The target is a major facilitator superfamily (MFS) profile domain-containing protein from sordariomyceta, possibly a single domain of it.

Target sequence: MASFKPWRHIPPLLIATGQAIGGIMPFWDPAAAIRAFGLPEQIATAHPAQLSFMIYGSRATIIGVAMWISYLRGRLRTVDLLMALNFYGSATDAYTCWLEGEIGKAWFRGLLAIFLGGWGLLGVTAGA

Starting minibinder sequence: DKKEKLIKAIDIMLEILEILVKEMKKSTEKLKKKLKNGKYSPSDKKTLYFQIFEQEFLLIMFPFFIMVLREKKEELKQ

Structure prediction before any mutation:
Amino acid sequence: MASFKPWRHIPPLLIATGQAIGGIMPFWDPAAAIRAFGLPEQIATAHPAQLSFMIYGSRATIIGVAMWISYLRGRLRTVDLLMALNFYGSATDAYTCWLEGEIGKAWFRGLLAIFLGGWGLLGVTAGA
Amino acid sequence: DKKEKLIKAIDIMLEILEILVKEMKKSTEKLKKKLKNGKYSPSDKKTLYFQIFEQEFLLIMFPFFIMVLREKKEELKQ
């Protein structure tokens, strides 16, 4: 057994940080955040979509913070659970990008979903 | 046997991931060139910046998944 594998903790913390900060971006510039996500200009400039994206962003930040708090409390199995649950979010992201014809973004988000689900279900964080 | 099938599946996944990381790197460099060479509004620049940031983040993450798969492959070979 490798007695210390610090790299096993890095990806969950990067995901947690990215979600915590990334969830704020729709409040900073919702149209740019929606465009960067991969949705068309018609959606990015629509005020109802912008409001919905802010609401989505707050939940992303909540999950990222929850992962960080769980990590700092030594609850590594909980971090892996949250990683696995993030499969649903990233798979949904991939699906919406695919519906709007952004196939490249859909592939990237689908692979991220597989990464999140695989990492969490395999218990990689806790197995260190 | 079951171990050999799992190892073959991991090898296929590793090959796919390596191709996708390579394509993601190409896409990221293309976006950086667009940002450097193009004339864009401040809003369009923010969009490109966020997109580049997201892709760079994924490029950091996927090599870790490759490491996990390689570790699992070596475990199965024992």

Every structure and binding outcome described here was computed, and none was measured.

The first variant changed the binder's glutamate 54 to valine and was predicted to bind more weakly than the starting design, which served as the baseline. Glu54, on the binder's second helix, had formed salt bridges with the target's Lys105 and Arg109. Valine offered these positive side chains no partner, which probably explains why the variant had no reliable binding pose.

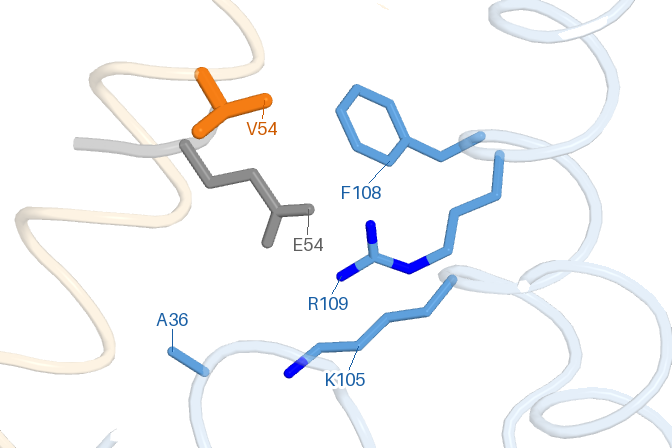
Glutamate 54 to valine near target Lys105, Phe108 and Arg109, with the old side chain gray, the new one orange and target residues blue. Here and below, any dashes link polar atoms that lie close in one sampled model; only those that persist from model to model count as bonds in the text.

Changing threonine 47 to arginine and phenylalanine 62 to arginine also weakened predicted binding. Thr47 had rested against the target's Arg35, and Phe62 against its Leu111. The replacements risked putting one positive charge beside another and a second against a hydrophobic surface, but no dependable pose emerged to show which mattered.

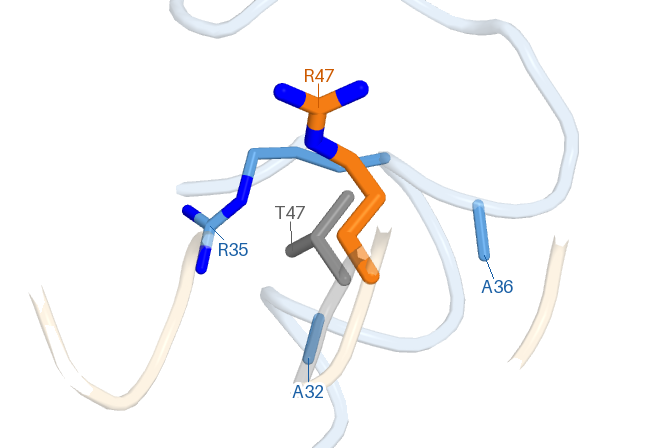
Threonine 47 to arginine near target Ala32, Arg35 and Ala36, with the variant laid onto the baseline's pose.

A variant combining isoleucine 60 to leucine with phenylalanine 64 to valine was predicted to bind more weakly. Ile60 had only grazed the target's Leu14, whereas Phe64 had covered its Trp7, Ile10 and Pro11. Valine may have been too small for that patch, and the complex could not be modelled with confidence.

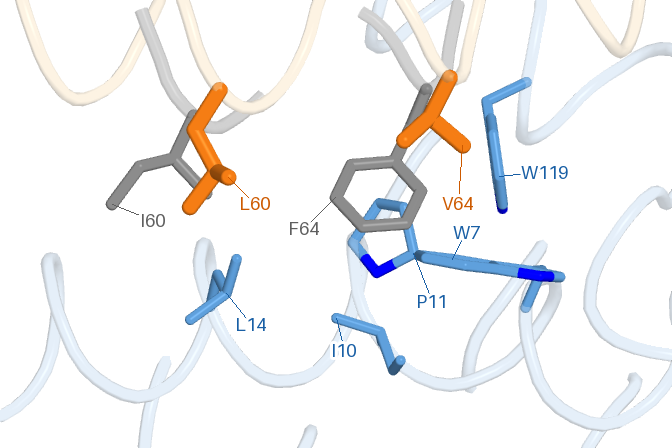
Isoleucine 60 to leucine and phenylalanine 64 to valine near target Trp7, Ile10, Pro11 and Leu14.

Phenylalanine 53 to valine, together with glutamine 55 to glutamate, left predicted binding about the same. Position 53 had no persistent target contact with either side chain, and Glu55 gave up the contact Gln55 had made with the target's Phe108. That contact seemed dispensable, but the baseline was kept.

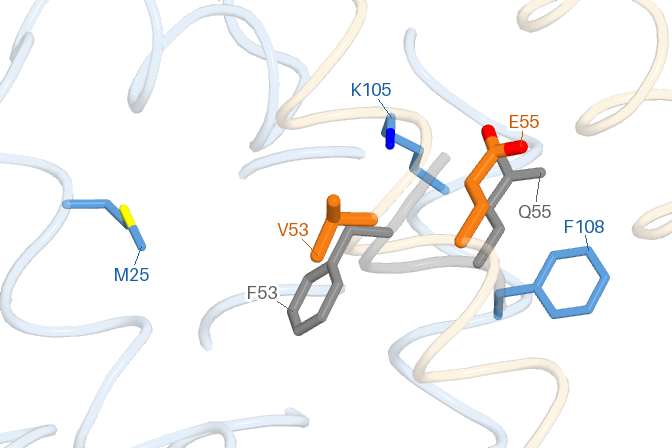
Phenylalanine 53 to valine and glutamine 55 to glutamate near target Met25, Lys105 and Phe108.

With isoleucine 19 changed to lysine, on the first helix, the binder was predicted to bind more tightly, and this variant became the baseline. Neither side chain steadily touched the target, so the effect was presumably indirect. Binder Glu54 and Glu71 settled against the target's Lys105 and Lys5 respectively, and binder Lys72 gained a hydrogen bond to the backbone of target Ala128. Meanwhile, binder Phe57 and Leu58 lost contact with the target's Leu14 and Leu112.

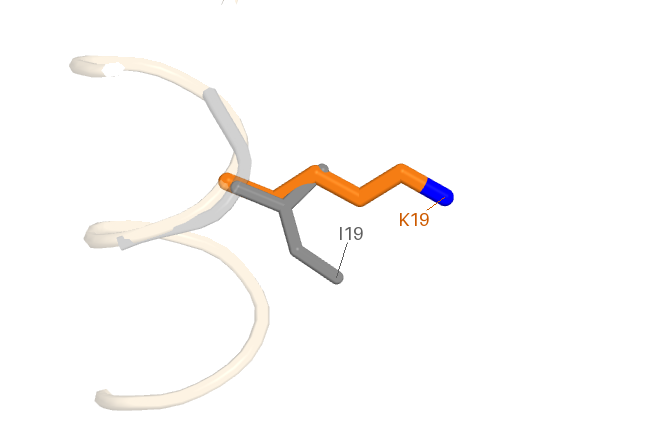
Isoleucine 19 to lysine, with the old binder laid onto the new pose and no target residue close enough to draw.

Predicted binding became far weaker when phenylalanine 50 to methionine was paired with glutamate 54 to threonine. Phe50 had lain against the target's Ala36, while Glu54 had touched its Phe108 and paired with its Lys105 and Arg109. No credible pose remained. Losing the negative charge was a likely cause, although the loss of the ring may have contributed.

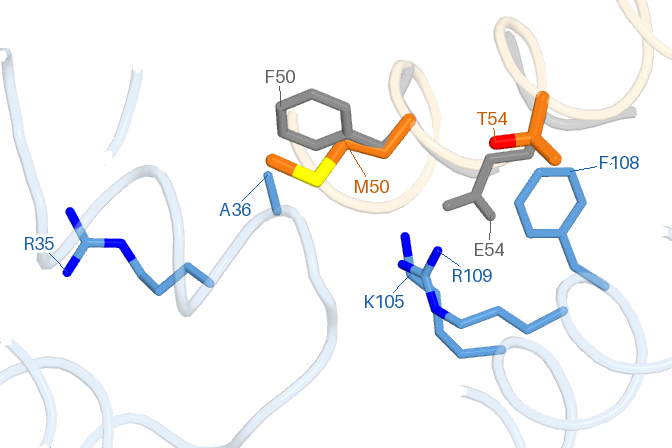
Phenylalanine 50 to methionine and glutamate 54 to threonine, laid onto the baseline's pose near target Ala36, Lys105 and Arg109.

The variant carrying phenylalanine 62 to arginine and lysine 72 to leucine was predicted to bind far more weakly. Phe62 had sat against the target's Leu111 and Phe115, an unpromising place for a charge, and leucine could not reproduce a side-chain hydrogen bond from Lys72 to the target's Ala128 backbone. As in the earlier Arg62 variant, the binder found no reliable placement.

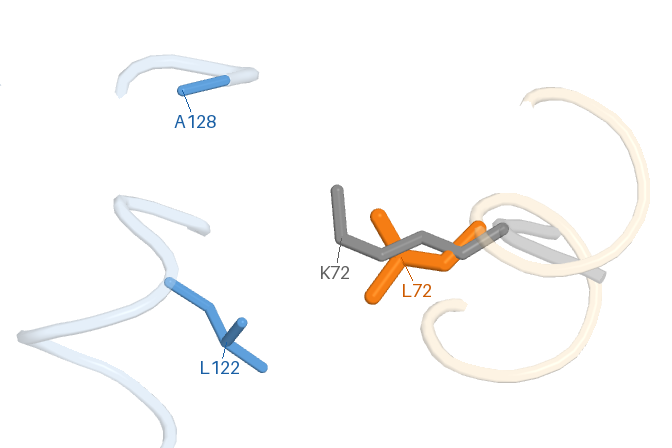
Lysine 72 to leucine near target Leu122 and Ala128, with the variant laid onto the baseline's pose.

On its own, isoleucine 60 to leucine gave weaker predicted binding. Leu60 made fuller contact with the target's Leu14, and several contacts appeared elsewhere, including a hydrogen bond from binder Ser43 to target Arg35. However, binder Glu54 lost its close fit against target Lys105 and Phe108, and binder Leu58 left target Leu111. Those losses may have outweighed the gains.

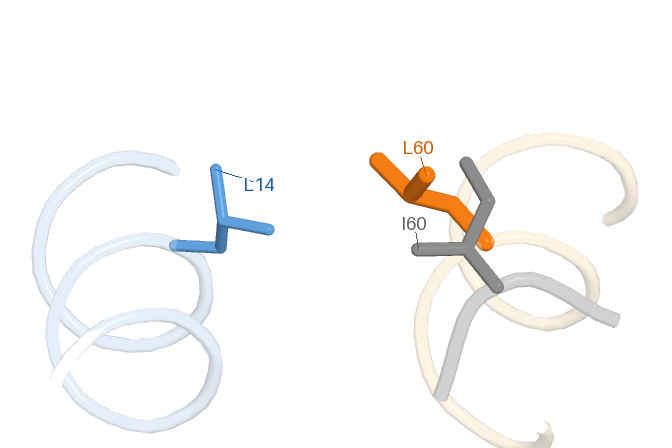
Isoleucine 60 to leucine beside target Leu14.

Replacing phenylalanine 62 with tyrosine produced a variant predicted to bind more weakly. The added hydroxyl formed a hydrogen bond with the backbone of the target's Leu112, but the binder shifted and the ring no longer lay against target Leu111 and Phe115. Although binder Leu58 regained target Leu112, the exchange apparently did not repay the lost ring contacts.

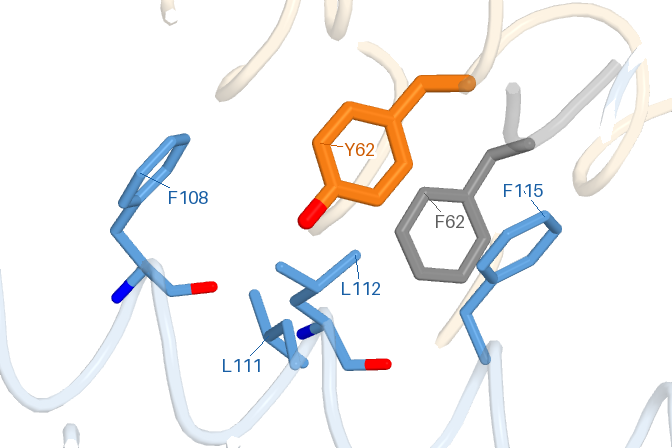
Phenylalanine 62 to tyrosine near target Phe108, Leu111, Leu112 and Phe115.

Glutamate 54 to lysine, combined with phenylalanine 65 to tyrosine, lowered the predicted affinity. Lys54 reached the backbone of the target's Ala36 with a hydrogen bond, but the salt bridges were gone and its charge lay near the target's Arg109. In the shifted pose, Tyr65 kept target Phe115 and exchanged Gly118 and Leu122 for Trp119. Charge reversal was the more obvious liability, though it was not tested alone.

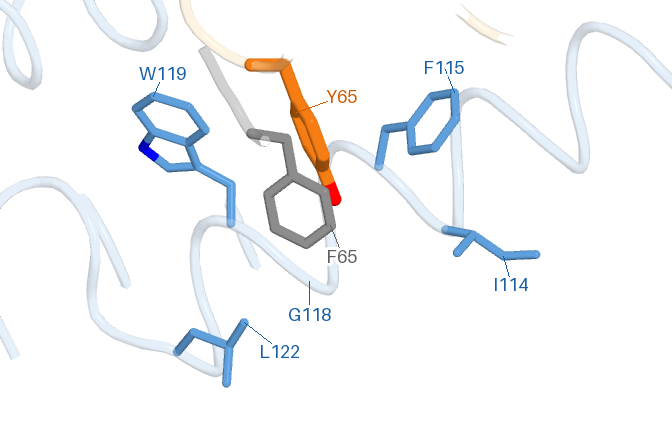
Phenylalanine 65 to tyrosine near target Phe115, Gly118, Trp119 and Leu122.

Weaker binding was predicted for methionine 67 to glutamine with glutamate 71 to aspartate. Gln67 still touched the target's Trp7. Asp71 kept the salt bridge to target Lys5 but lost both the one to Arg8 and the contact with Trp7, suggesting that it was too short. Binder Lys72 also lost its hydrogen bond to the target.

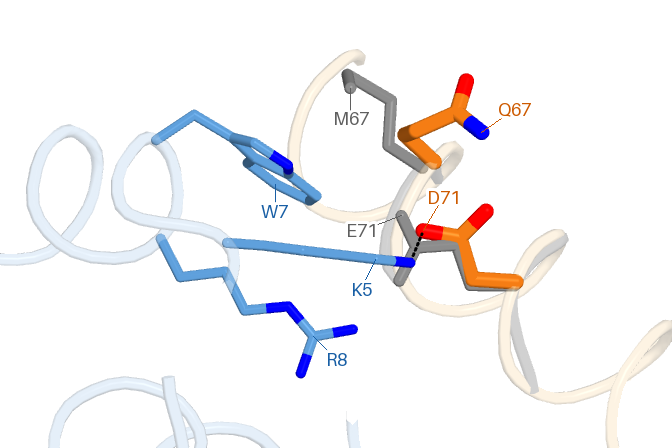
Methionine 67 to glutamine and glutamate 71 to aspartate near target Lys5, Trp7 and Arg8, with the old binder laid onto the new pose.

Leucine 58 to lysine made little difference to predicted binding, and the baseline stayed. Lys58 abandoned leucine's contacts with the target's Phe108 and Leu111 and approached its like-charged Arg109, while binder Glu54 lost its salt bridge to target Lys105. The pose shifted, perhaps in compensation, bringing Met13 and Leu17 of the binder's first helix onto target Phe115, and binder Leu20 onto target Phe108.

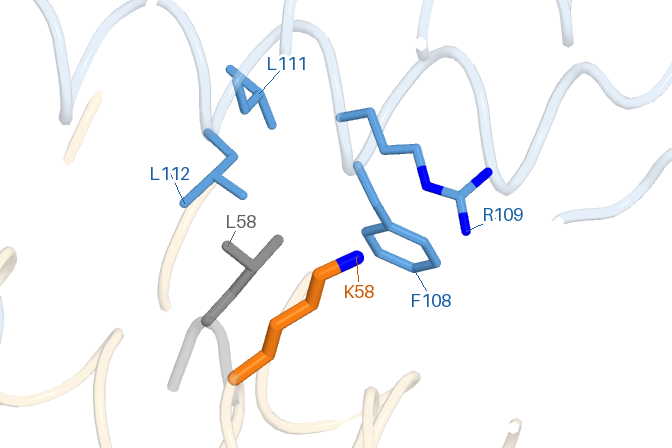
Leucine 58 to lysine near target Phe108, Arg109, Leu111 and Leu112.

A variant with phenylalanine 50 to glutamine and glutamate 54 to proline was predicted to bind far more weakly. It removed both the ring beside the target's Ala36 and the charge facing its Lys105 and Arg109. Proline, which cannot donate a backbone hydrogen bond, may also have disrupted the second helix. No trustworthy pose was obtained.

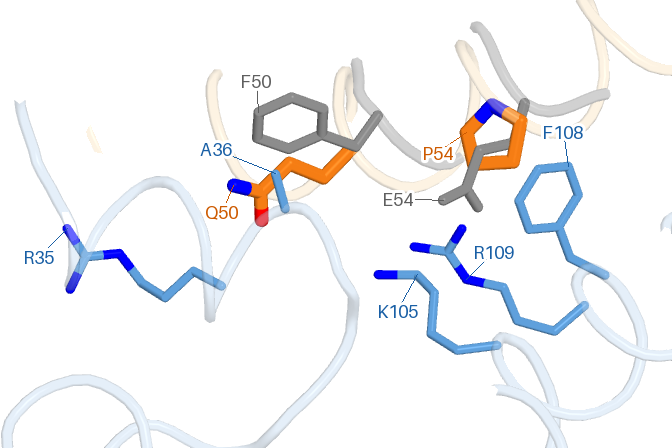
Phenylalanine 50 to glutamine and glutamate 54 to proline near target Ala36, Lys105 and Arg109.

Changing phenylalanine 50 to isoleucine and phenylalanine 65 to glutamine weakened predicted binding. Ile50 left the target's Ala36 and only brushed its Lys105, while Gln65 retained target Phe115 but not Gly118 or Leu122. Binder Phe64 and Val68 also lost target Ile10 and Trp119 respectively. Reduced hydrophobic coverage along the helix plausibly accounted for the decline.

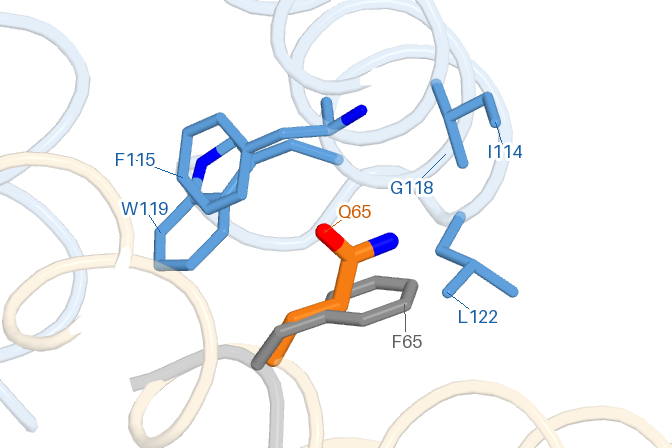
Phenylalanine 65 to glutamine near target Phe115, Gly118, Trp119 and Leu122.

When phenylalanine 50 to isoleucine was instead joined by phenylalanine 64 to valine, predicted binding was far weaker. Phe64 had by then spanned the target's Trp7, Ile10, Pro11 and Trp119. Both Val64 variants lacked a reliable pose, whereas Ile50 and Leu60 had each retained one in other variants. This pointed to a need for a large side chain at position 64.

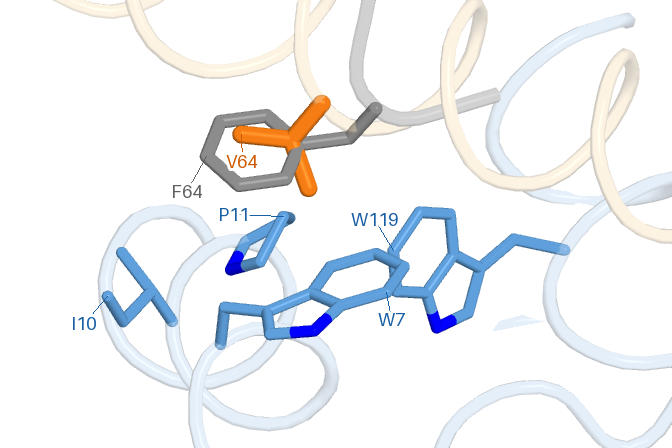
Phenylalanine 64 to valine near target Trp7, Ile10, Pro11 and Trp119.

The variant with leucine 58 to arginine was predicted to bind about as tightly as the baseline and was not carried forward. Arg58 lay along the target's Phe108 and Leu112, though close to its positive Arg109. As with lysine here, the pose shifted, the first helix gained contacts with target Phe108 and Phe115, and binder Glu54 lost target Lys105. Position 58 seemed to tolerate a long, charged side chain because the binder could resettle.

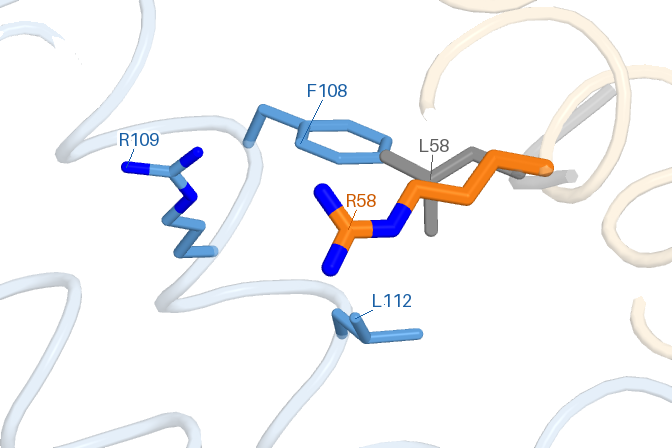
Leucine 58 to arginine near target Phe108, Arg109 and Leu112, with the old binder laid onto the new pose.

Far weaker binding was predicted for phenylalanine 50 to leucine with glutamate 54 to proline, and the binder's position was again uncertain. Keeping a hydrophobic residue at the position facing target Ala36 did not rescue the design. The likeliest cause was again proline, which removed the salt bridges to target Lys105 and Arg109 and suits a helix poorly.

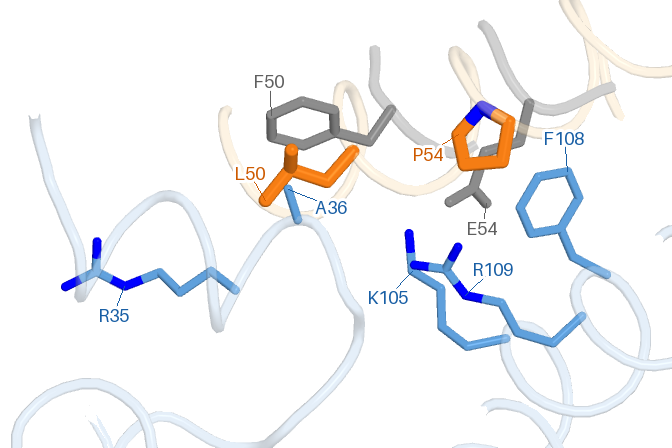
Phenylalanine 50 to leucine and glutamate 54 to proline near target Ala36, Lys105 and Arg109.

Valine 21 to methionine, together with phenylalanine 62 to tyrosine, gave a variant predicted to bind more tightly, and both replacements entered the baseline. This time Tyr62 kept its ring against the target's Leu111 and Phe115 while hydrogen bonding to their backbone. Minor losses elsewhere included binder Phe64's contact with target Ile10. Since Tyr62 alone had been unfavorable, Met21 made the difference in this pairing. It had no steady target contact and may have adjusted how the binder's helices sat together.

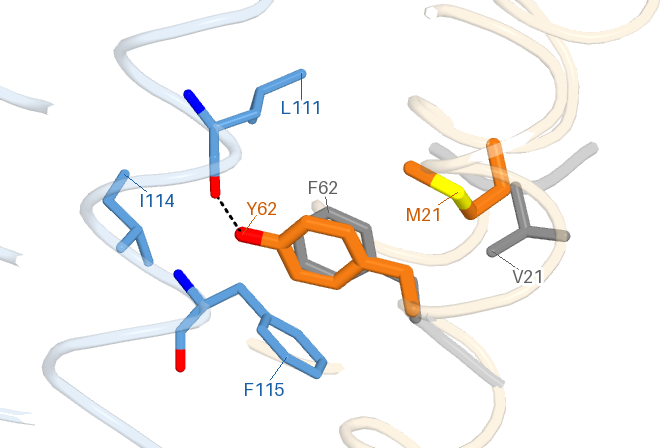
Valine 21 to methionine and phenylalanine 62 to tyrosine, with target Leu111, Ile114 and Phe115.

Predicted binding tightened with aspartate 44 to tyrosine and phenylalanine 64 to tyrosine, and both were kept. Tyr44 just reached the target's Arg35, where Asp44 had made no steady contact. Tyr64 held target Trp7 and Pro11, regained Ile10 and released Trp119. The pose shifted, placing binder Met13 and Leu17 on target Phe115 and binder Leu20 on target Phe108, while binder Glu54 lost target Lys105 and binder Phe57 lost target Ile15. Neither replacement was tested alone, and the similar first-helix contacts in the position 58 variants had brought no net gain, so the cause remained uncertain.

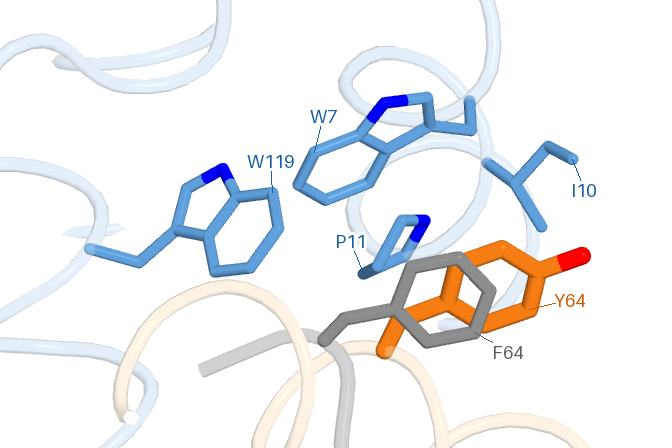
Phenylalanine 64 to tyrosine near target Trp7, Ile10, Pro11 and Trp119.

This variant, carrying Lys19, Met21, Tyr44, Tyr62 and Tyr64, was the best overall. It had a confidently modelled interface and was predicted to bind far more tightly than the starting design.

Final sequence: DKKEKLIKAIDIMLEILEKLMKEMKKSTEKLKKKLKNGKYSPSYKKTLYFQIFEQEFLLIMYPYFIMVLREKKEELKQ

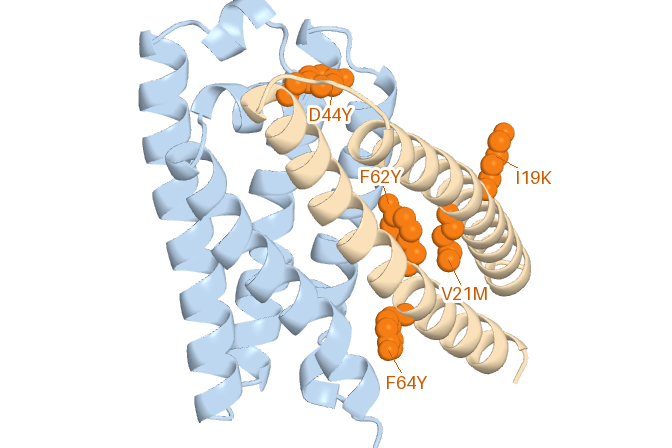
The final complex, with the target pale blue, the binder pale orange and side chains that differ from the start as orange spheres.

The predictions favored a long hydrophobic face on the binder's second helix, with charged partners for the target's basic residues. In the final model, binder Phe50 covered target Met25, Trp28, Ala32, Ala33 and Ala36, and binder Phe53, Phe57, Ile60 and Met61 followed the target helix around Leu14 and Gly18. Binder Tyr64 lay over target Trp7, Ile10 and Pro11, and binder Phe65 met target Leu112, Phe115 and Trp119. Hydrophobic residues at binder positions 13, 16, 17, 20 and 24 added coverage of target Phe108, Leu111 and Phe115.

Among the charges, the predictions favored glutamate at binder position 54, facing target Arg109, and glutamate at 71, long enough to reach target Lys5 and Arg8. Binder Ser43 and Lys46 supplied polar contacts around target Asp29 and Arg35. Tyrosine at 62 was favored only in the presence of Met21, and positions 19 and 21 showed that residues without target contacts could matter.

The predictions argued against replacing Glu54, especially with proline. On the evidence of paired replacements, they also disfavored shortening Glu71, putting arginine at 62, and giving up the aromatic rings at 50, 64 and 65.